User: The target is a bacterial toxin, a type II toxin-antitoxin system RelE/ParE family toxin, and the binder is a minibinder of 81 residues.
Target sequence: MKIIYKDTFVERFEKQLKYIAKNNPKSARKLKSELLQRIKSIPENPYLFRKSIYFENDSIRDLVHKGYTIVFRIHENQIELFGFIRFQEKPTD
Starting binder sequence: SELAAAVELAESLAEAEGLSPETILKKIEKAVKVLVKYPSEEALSALRFLRFLFAFTDEETEKYSAVVHEALREWARRHSQ

Predicted starting complex, target first:
């Protein structure tokens, strides 16, 4: 099963990585390494990842890692990585 | 095929620990030189994978990132215009 990297994923990831690296280059390197490992594991069983909370489509799944979400689509023996979202908690009262 | 070999070369860079910076750069240049020739989603995805893999995090990877970004611009000039 092949992994396809879409521009919408890579651009958002690169932007976030640069933001982190301004003050925490070690953290930026660690995030990249950890996400690569998680991404490489997706083809083993892509349906074990939760159904995406952002789309009404059972073939779209979320990989959640340390407050970040990679959104991917399972299609015709391919894994398309197209979304990258930083989850921001709203302040509670 | 030429394209398949270049895609495989790009993917192998995920496992490039222990290689000198010069060797890594030569491999990136070799892969992107081929990938930019093909208007296929497979070639574009491989270029985007390299962009992900060498996203800027330090001075060493900044050089690799620059080569990949230039390759993506060249791909666009050849195929998206």
């Amino acid at each position: 099963m092949k992994i396809i990297y879409k521009d919408t994923f890579v651009e958002r990831f690169e932007k976030q990585l640069k933001y982190i690296a301004k003050n925490n280059p070690k953290s930026a390197r660690k995030l990249k390494s950890e996400l690569l490992q998680r991404i490489k594991s997706i083809p083993e069983n892509p349906y074990l990842f939760r159904k995406s909370i952002y789309f009404e489509n059972d073939s779209i799944r979320d990989l959640v890692h340390k407050g970040y979400t990679i959104v991917f689509r399972i299609h015709e023996n391919q894994i398309e990585l197209f979304g990258f979202i930083r989850f921001q908690e709203k302040p509670t009262d | 095929s030429e394209l398949a070999a270049a895609v495989e070369l790009a993917e192998s860079l995920a496992e490039a620990e222990g290689l000198s910076p010069e060797t890594i750069l030569k491999k990136i240049e070799k892969a992107v030189k081929v990938l930019v020739k093909y208007p296929s989603e497979e070639a574009l995805s491989a270029l985007r994978f390299l962009r992900f893999l060498f996203a800027f995090t330090d001075e060493e990877t900044e050089k690799y990132s620059a080569v990949v970004h230039e390759a993506l611009r060249e791909w666009a000039r050849r195929h998206s215009q």
All the structures here are computed, and every verdict on binding is a prediction resting on how a modelled interface scores, not a measurement. The first mutant pairs two swaps in the binder: Phe52His on helix 3 and Thr57Met in the loop that follows. How does it fare?

Expert: This double mutant is expected to hurt badly, so the parent stays as it is. In the parent, the binder's Phe52 sits among the target's Tyr5, Phe9, Val10, Phe13, Leu36 and Ile39, while Thr57 touches the target's Leu17, Ala28 and Arg29. With both swaps in place, the model no longer settles on a reliable placement. Histidine is smaller and more polar than phenylalanine, which may suit that greasy pocket poorly, but the pair can't be separated here.

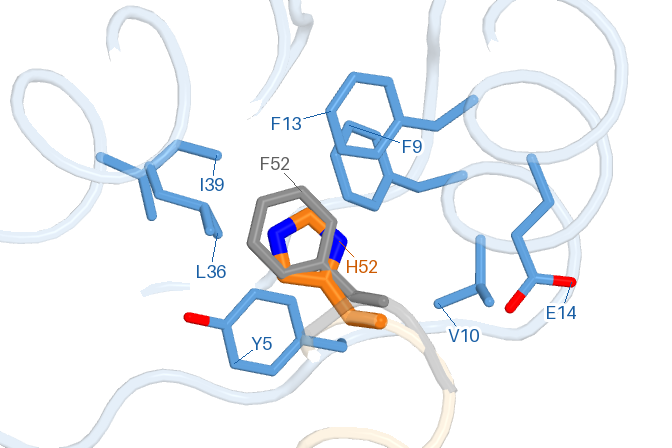
Phe52His in close-up, with the old side chain in gray, the new one in orange and the target's Tyr5, Phe9, Val10, Phe13, Glu14, Leu36 and Ile39 in blue. These views use one predicted model apiece and draw its polar contacts as dashes; some don't hold up in repeat predictions, and the text doesn't count them.

User: What about Asp58Gln, in the same loop of the binder?

Expert: The swap is expected to hurt. Asp58 makes only slight contact with the target's Arg29 in the parent, whereas Gln58 hydrogen-bonds to Arg29 and packs against it. That looks like a gain, yet the prediction goes the other way. One inference is that the lost negative charge matters more beside a positive arginine than the new contact does. Thr57 also loses its touch on the target's Leu17. The parent keeps Asp58.

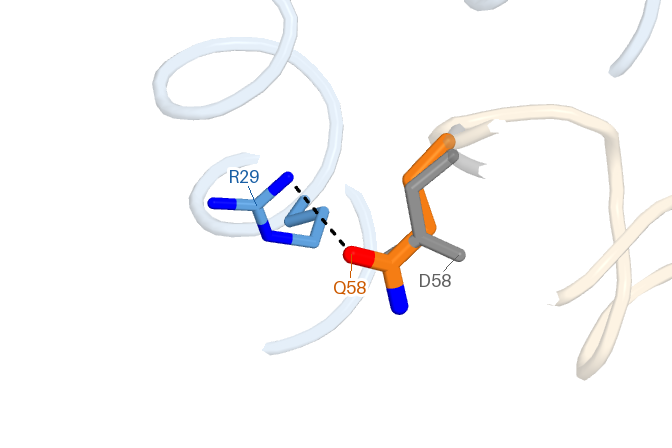
Asp58Gln in close-up, with the target's Arg29.

User: And a large aromatic at that position, Asp58Trp?

Expert: Here the swap is expected to hurt a great deal, and it is dropped. Trp58 packs on the target's Pro25 and Arg29, far more contact than Asp58 had. Elsewhere, though, the modelled interface loses the salt bridge between the binder's Arg51 and the target's Asp7, along with Phe52's contact with Val10 and Thr57's with Leu17. As with glutamine, the negative charge near Arg29 is gone, and tryptophan's bulk may add to the harm.

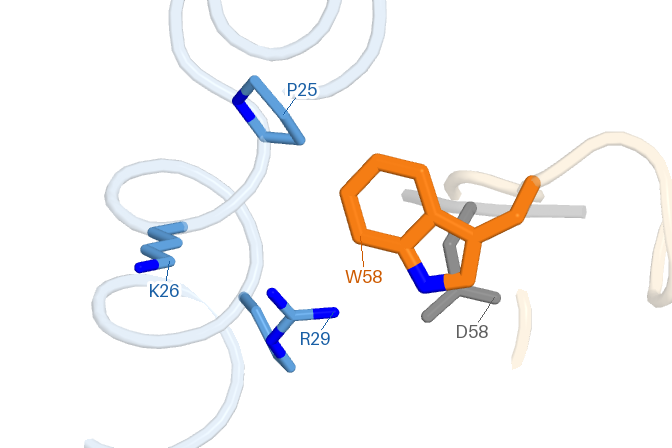
Asp58Trp in close-up, with the target's Pro25, Lys26 and Arg29.

User: Now a charge reversal on helix 2 of the binder: Glu29Lys. Does it matter?

Expert: It is expected to help, so Lys29 joins the parent. The contacts don't say why: neither the old glutamate nor the new lysine has a steady contact with the target. The benefit is predicted, but its cause stays open.

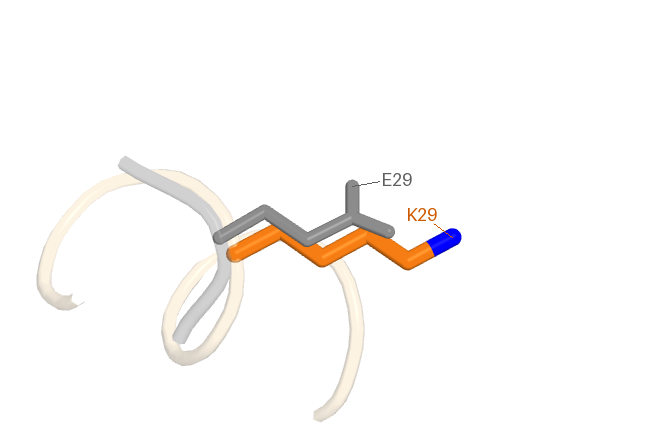
Glu29Lys in close-up; no target residue is close enough to be drawn.

User: Next is His69Lys, on helix 4 of the binder.

Expert: That mutant is expected to hurt, and His69 stays. In the parent, His69 hydrogen-bonds to the target's Glu14. Lys69 replaces this with a salt bridge to the same glutamate, but it also brings a positive charge close to the target's Lys18. That repulsion may be part of the cost. The binder's Arg51 and Ala55 also lose packing, on the target's Glu14 and Phe13 respectively.

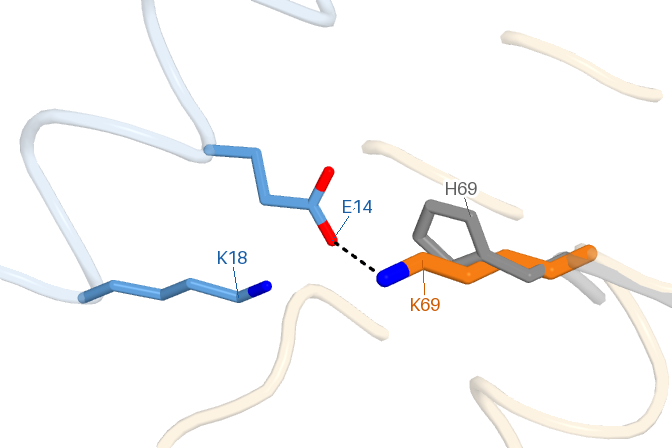
His69Lys in close-up, with the target's Glu14 and Lys18.

User: What does Phe56Pro do, in the loop after helix 3?

Expert: The prediction favors it: the swap is expected to help, and Pro56 is carried forward. Phe56 packs on the target's Lys18 alone, while Pro56 packs on both Lys18 and Glu14, and its neighbor Ala55 gains contact with Glu14 too. Perhaps a smaller nonpolar side chain simply fits better beside these two charged residues than a large aromatic one.

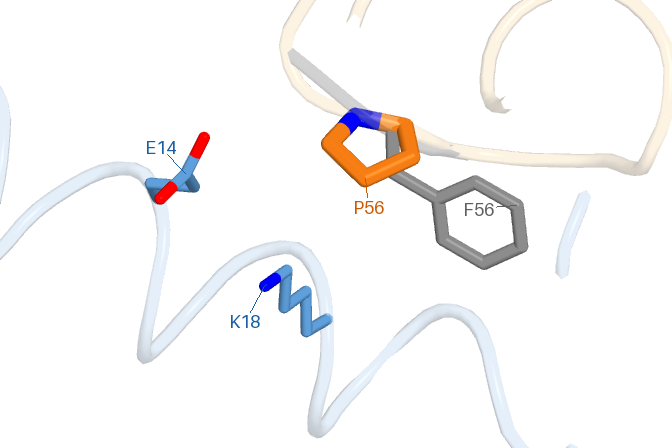
Phe56Pro in close-up, with the target's Glu14 and Lys18.

User: The next mutant combines Arg48Ile on helix 3 with Ala55Val in the loop. What is its outcome?

Expert: A large loss is predicted; the pair is expected to hurt badly, and neither swap is kept. Arg48 lies against the target's Tyr5, Lys6 and Asp7, whereas Ile48 touches Tyr5 and Val10. Val55 keeps Ala55's packing on Phe13 and Glu14 and adds Leu17, but the backbone hydrogen bond from position 55 to the target's Lys32 disappears. Isoleucine has no charge to offer Asp7, which may count against it, though the two swaps can't be told apart.

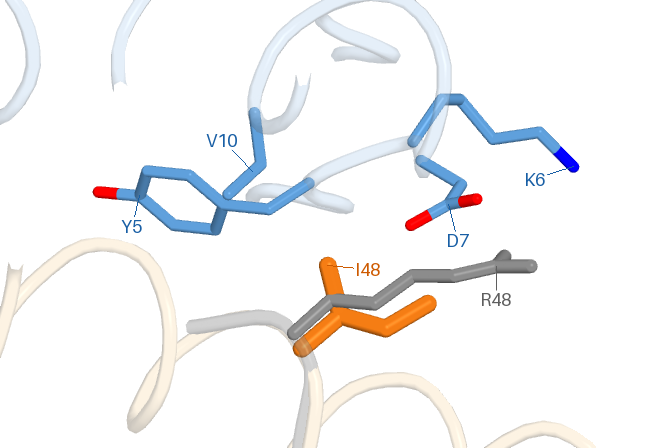
Arg48Ile in close-up, with the target's Tyr5, Lys6, Asp7 and Val10.

User: Consider two neighbors on helix 3, Phe52Met and Leu53Gly, swapped together.

Expert: Together they are expected to hurt severely, so the parent is unchanged. Met52 still reaches the target's Tyr5, Phe9, Phe13 and Leu36 but loses Val10 and Ile39. Position 53 keeps its backbone hydrogen bond to the target's Lys32 even as glycine. Methionine lacks the aromatic ring that Phe52 places among these residues, a possible reason, but the glycine may share the blame.

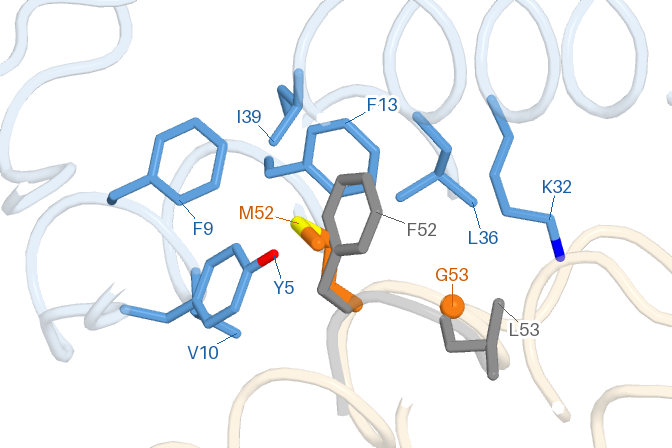
Phe52Met and Leu53Gly in close-up, with the target's Tyr5, Phe9, Val10, Phe13, Lys32, Leu36 and Ile39.

User: How about Arg51Tyr, also on helix 3?

Expert: This single swap is expected to hurt badly, and Arg51 remains. In the parent, Arg51 forms salt bridges with the target's Asp7 and Glu14 and packs on Val10, Glu11 and Glu14. Tyr51 keeps only the packing on Val10 and Glu14. The likely reason is charge: tyrosine can't replace a positive side chain facing this acidic patch. Arg48 does pick up a salt bridge with Asp7, but evidently not enough to compensate.

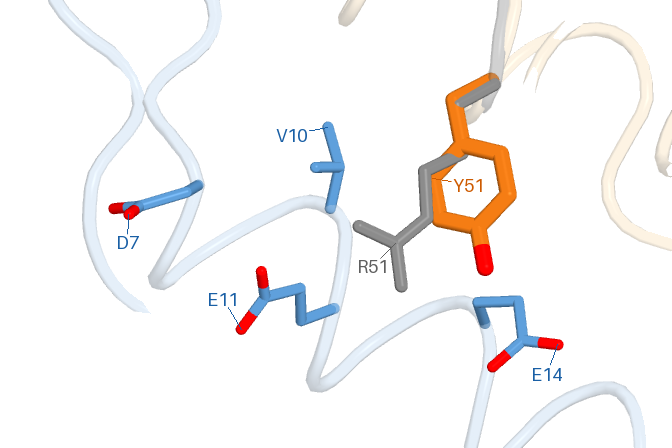
Arg51Tyr in close-up, with the target's Asp7, Val10, Glu11 and Glu14.

User: Then a subtle change, Leu53Ile, next to Phe52 in the binder.

Expert: Subtle or not, it is expected to hurt, and Leu53 stays. The backbone hydrogen bond from position 53 to the target's Lys32 is there before and after, and no other contact changes. The contacts therefore leave the prediction unexplained.

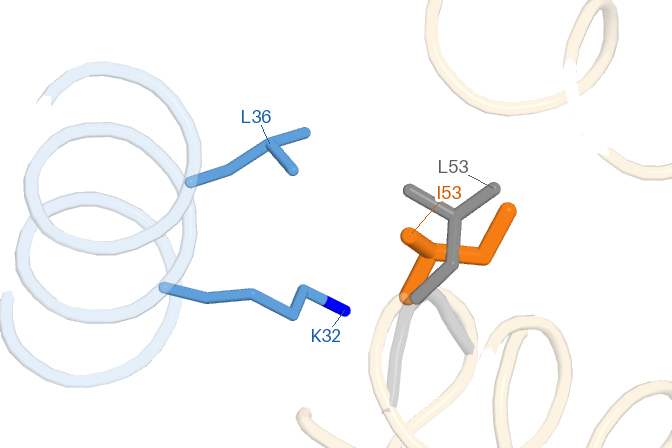
Leu53Ile in close-up, with the target's Lys32 and Leu36.

User: Two aromatic swaps on helix 3 come next: Ser45Phe and Phe52Tyr.

Expert: As a pair, they are expected to hurt badly, and the parent holds. Ser45 packs on the target's Ile4, and its side chain hydrogen-bonds to the backbone of Tyr5; Phe52 fills the greasy pocket described earlier. The mutant has no trustworthy placement, so its new contacts can't be read. Phe45 is bulky and can't make serine's hydrogen bond, which may be a problem, but this mutant alone doesn't show which swap is at fault.

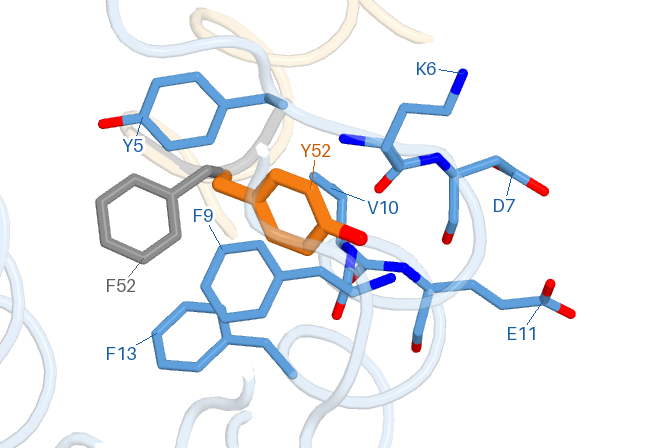
Phe52Tyr in close-up, with the variant laid onto the earlier design's pose and the target's Tyr5, Lys6, Asp7, Phe9, Val10, Glu11 and Phe13.

User: What if the loop threonine becomes a lysine, Thr57Lys?

Expert: A steep drop is predicted: the swap is expected to hurt badly, and Thr57 is retained. Lys57 keeps all the packing on the target's Leu17, Ala28 and Arg29, but its positive charge now sits near the target's Lys32. Repulsion there is the plausible cause, since little else changes.

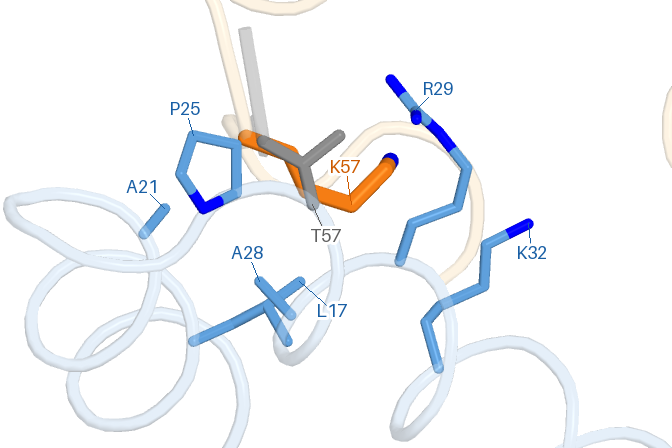
Thr57Lys in close-up, with the target's Leu17, Ala21, Pro25, Ala28, Arg29 and Lys32.

User: Glu41Gln removes a negative charge near the start of helix 3. Does the binder miss it?

Expert: Hardly: the swap is expected neither to help nor to hurt, and the parent keeps Glu41. Glu41 has a salt bridge with the target's Lys6 but also lies close to the target's Glu80, a like charge. Gln41 has no steady contact with the target. Losing an attraction and a repulsion together may roughly cancel out.

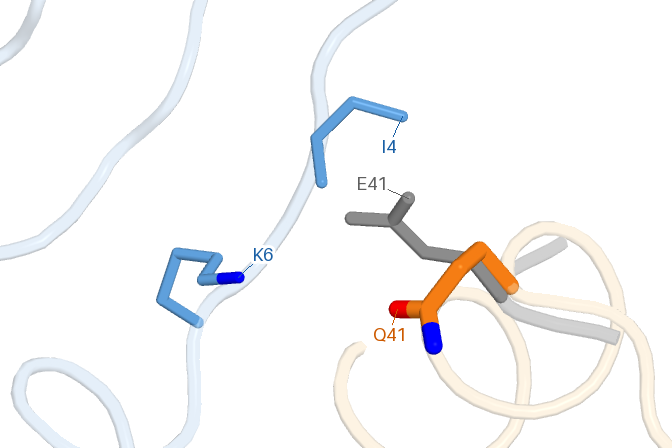
Glu41Gln in close-up, with the target's Ile4 and Lys6.

User: And the glutamate next door, Glu42Ser?

Expert: This one is expected to hurt badly, so Glu42 stays. In the parent it forms a salt bridge with the target's Lys2; Ser42 has no steady contact, and the whole binder shifts in the model. Phe52 also loses its packing on Tyr5. Serine's lack of charge is the likely starting point, although the shift makes the effects hard to separate.

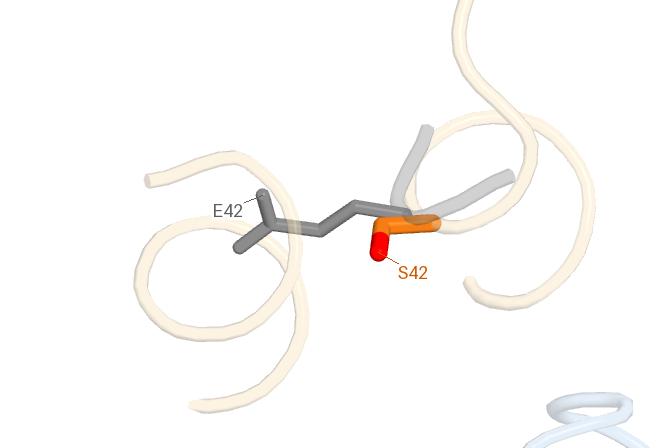
Glu42Ser in close-up, with the old binder laid onto the new pose; no target residue is close enough to be drawn.

User: Another pair on helix 3: Ser45Asp with Phe52Tyr.

Expert: This pair is expected to help, and both swaps enter the parent. Tyr52 keeps every contact Phe52 had, with Tyr5, Phe9, Val10, Phe13, Leu36 and Ile39. Asp45 gives up serine's hydrogen bond to the backbone of Tyr5 and only grazes Ile4. Elsewhere, Arg48 gains a salt bridge with the target's Asp7, while Glu41 loses its own with Lys6. Which swap brings the benefit isn't settled by this mutant.

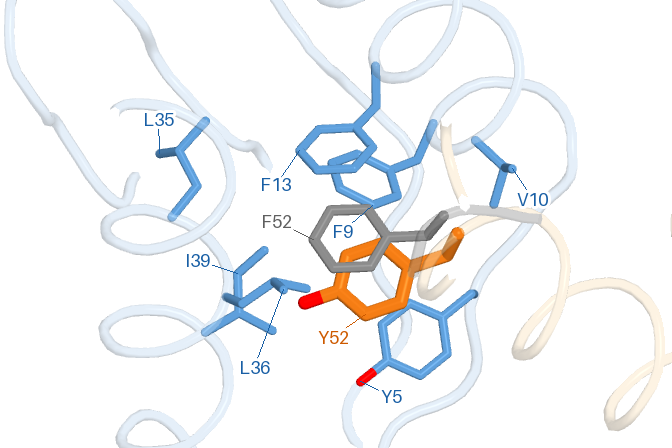
Phe52Tyr in close-up, with the target's Tyr5, Phe9, Val10, Phe13, Leu35, Leu36 and Ile39.

User: With Asp45 in the parent, what does Asp45Asn do?

Expert: It is expected to hurt badly, and Asp45 is kept. The two side chains are close in size, so the main difference is charge. Asp45 barely meets Ile4, and Asn45 has no steady contact at all, yet the binder shifts in the model and Arg51 loses packing on the target's Glu11 and Glu14. A negative charge may suit the lysines at this end of the target, Lys2 and Lys6, though no salt bridge from Asp45 is modelled.

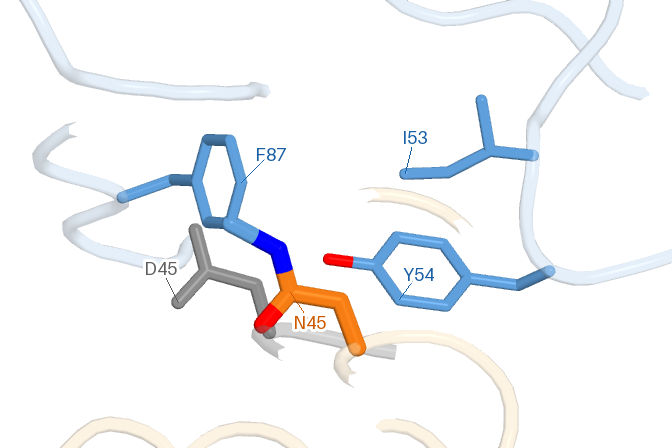
Asp45Asn in close-up, with the old binder laid onto the new pose and the target's Ile53, Tyr54 and Phe87.

User: Which design is best overall, then?

Expert: The best is the current parent, with Glu29Lys, Ser45Asp, Phe52Tyr and Phe56Pro. It is predicted to be far better than the starting design.
Best binder sequence: SELAAAVELAESLAEAEGLSPETILKKIKKAVKVLVKYPSEEALDALRFLRYLFAPTDEETEKYSAVVHEALREWARRHSQ

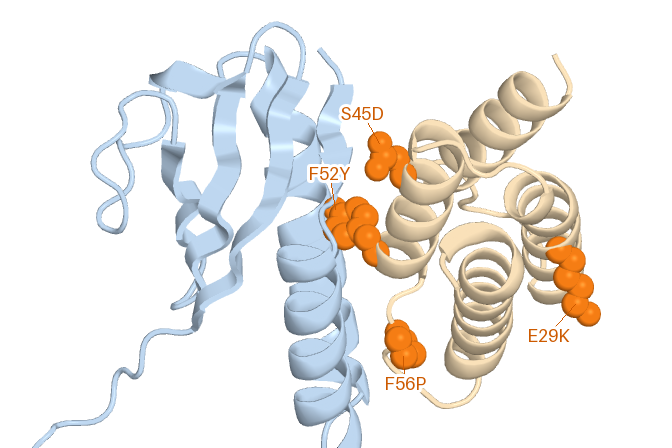
The whole complex, with the target in pale blue, the binder in pale orange and the side chains that differ from the start as orange spheres.

User: So what does this target want from a binder?

Expert: The predictions favor a helix 3 that sets a large aromatic at position 52 into the pocket formed by the target's Tyr5, Phe9, Val10, Phe13, Leu36 and Ile39. Tyrosine does well there alongside Asp45, but not alongside Phe45; histidine and methionine fare badly, though only in pairs. Around that ring, charge should match: arginine at 51 for Asp7 and Glu14, glutamate at 42 for Lys2, and aspartate at 58 near Arg29. Arginine at 48 also suits Asp7, but its only replacement came with a second swap. At 45, aspartate is favored over asparagine, even without a strong contact.

In the loop, proline is preferred to phenylalanine at 56, and threonine to lysine at 57. Leucine at 53 and histidine at 69 are best left alone, while 41 tolerates losing its charge. Lysine at 29 is favored for reasons the contacts don't reveal. What to avoid is new positive charge near the target's Lys18 or Lys32, and extra contact at 58 bought by giving up the aspartate's charge.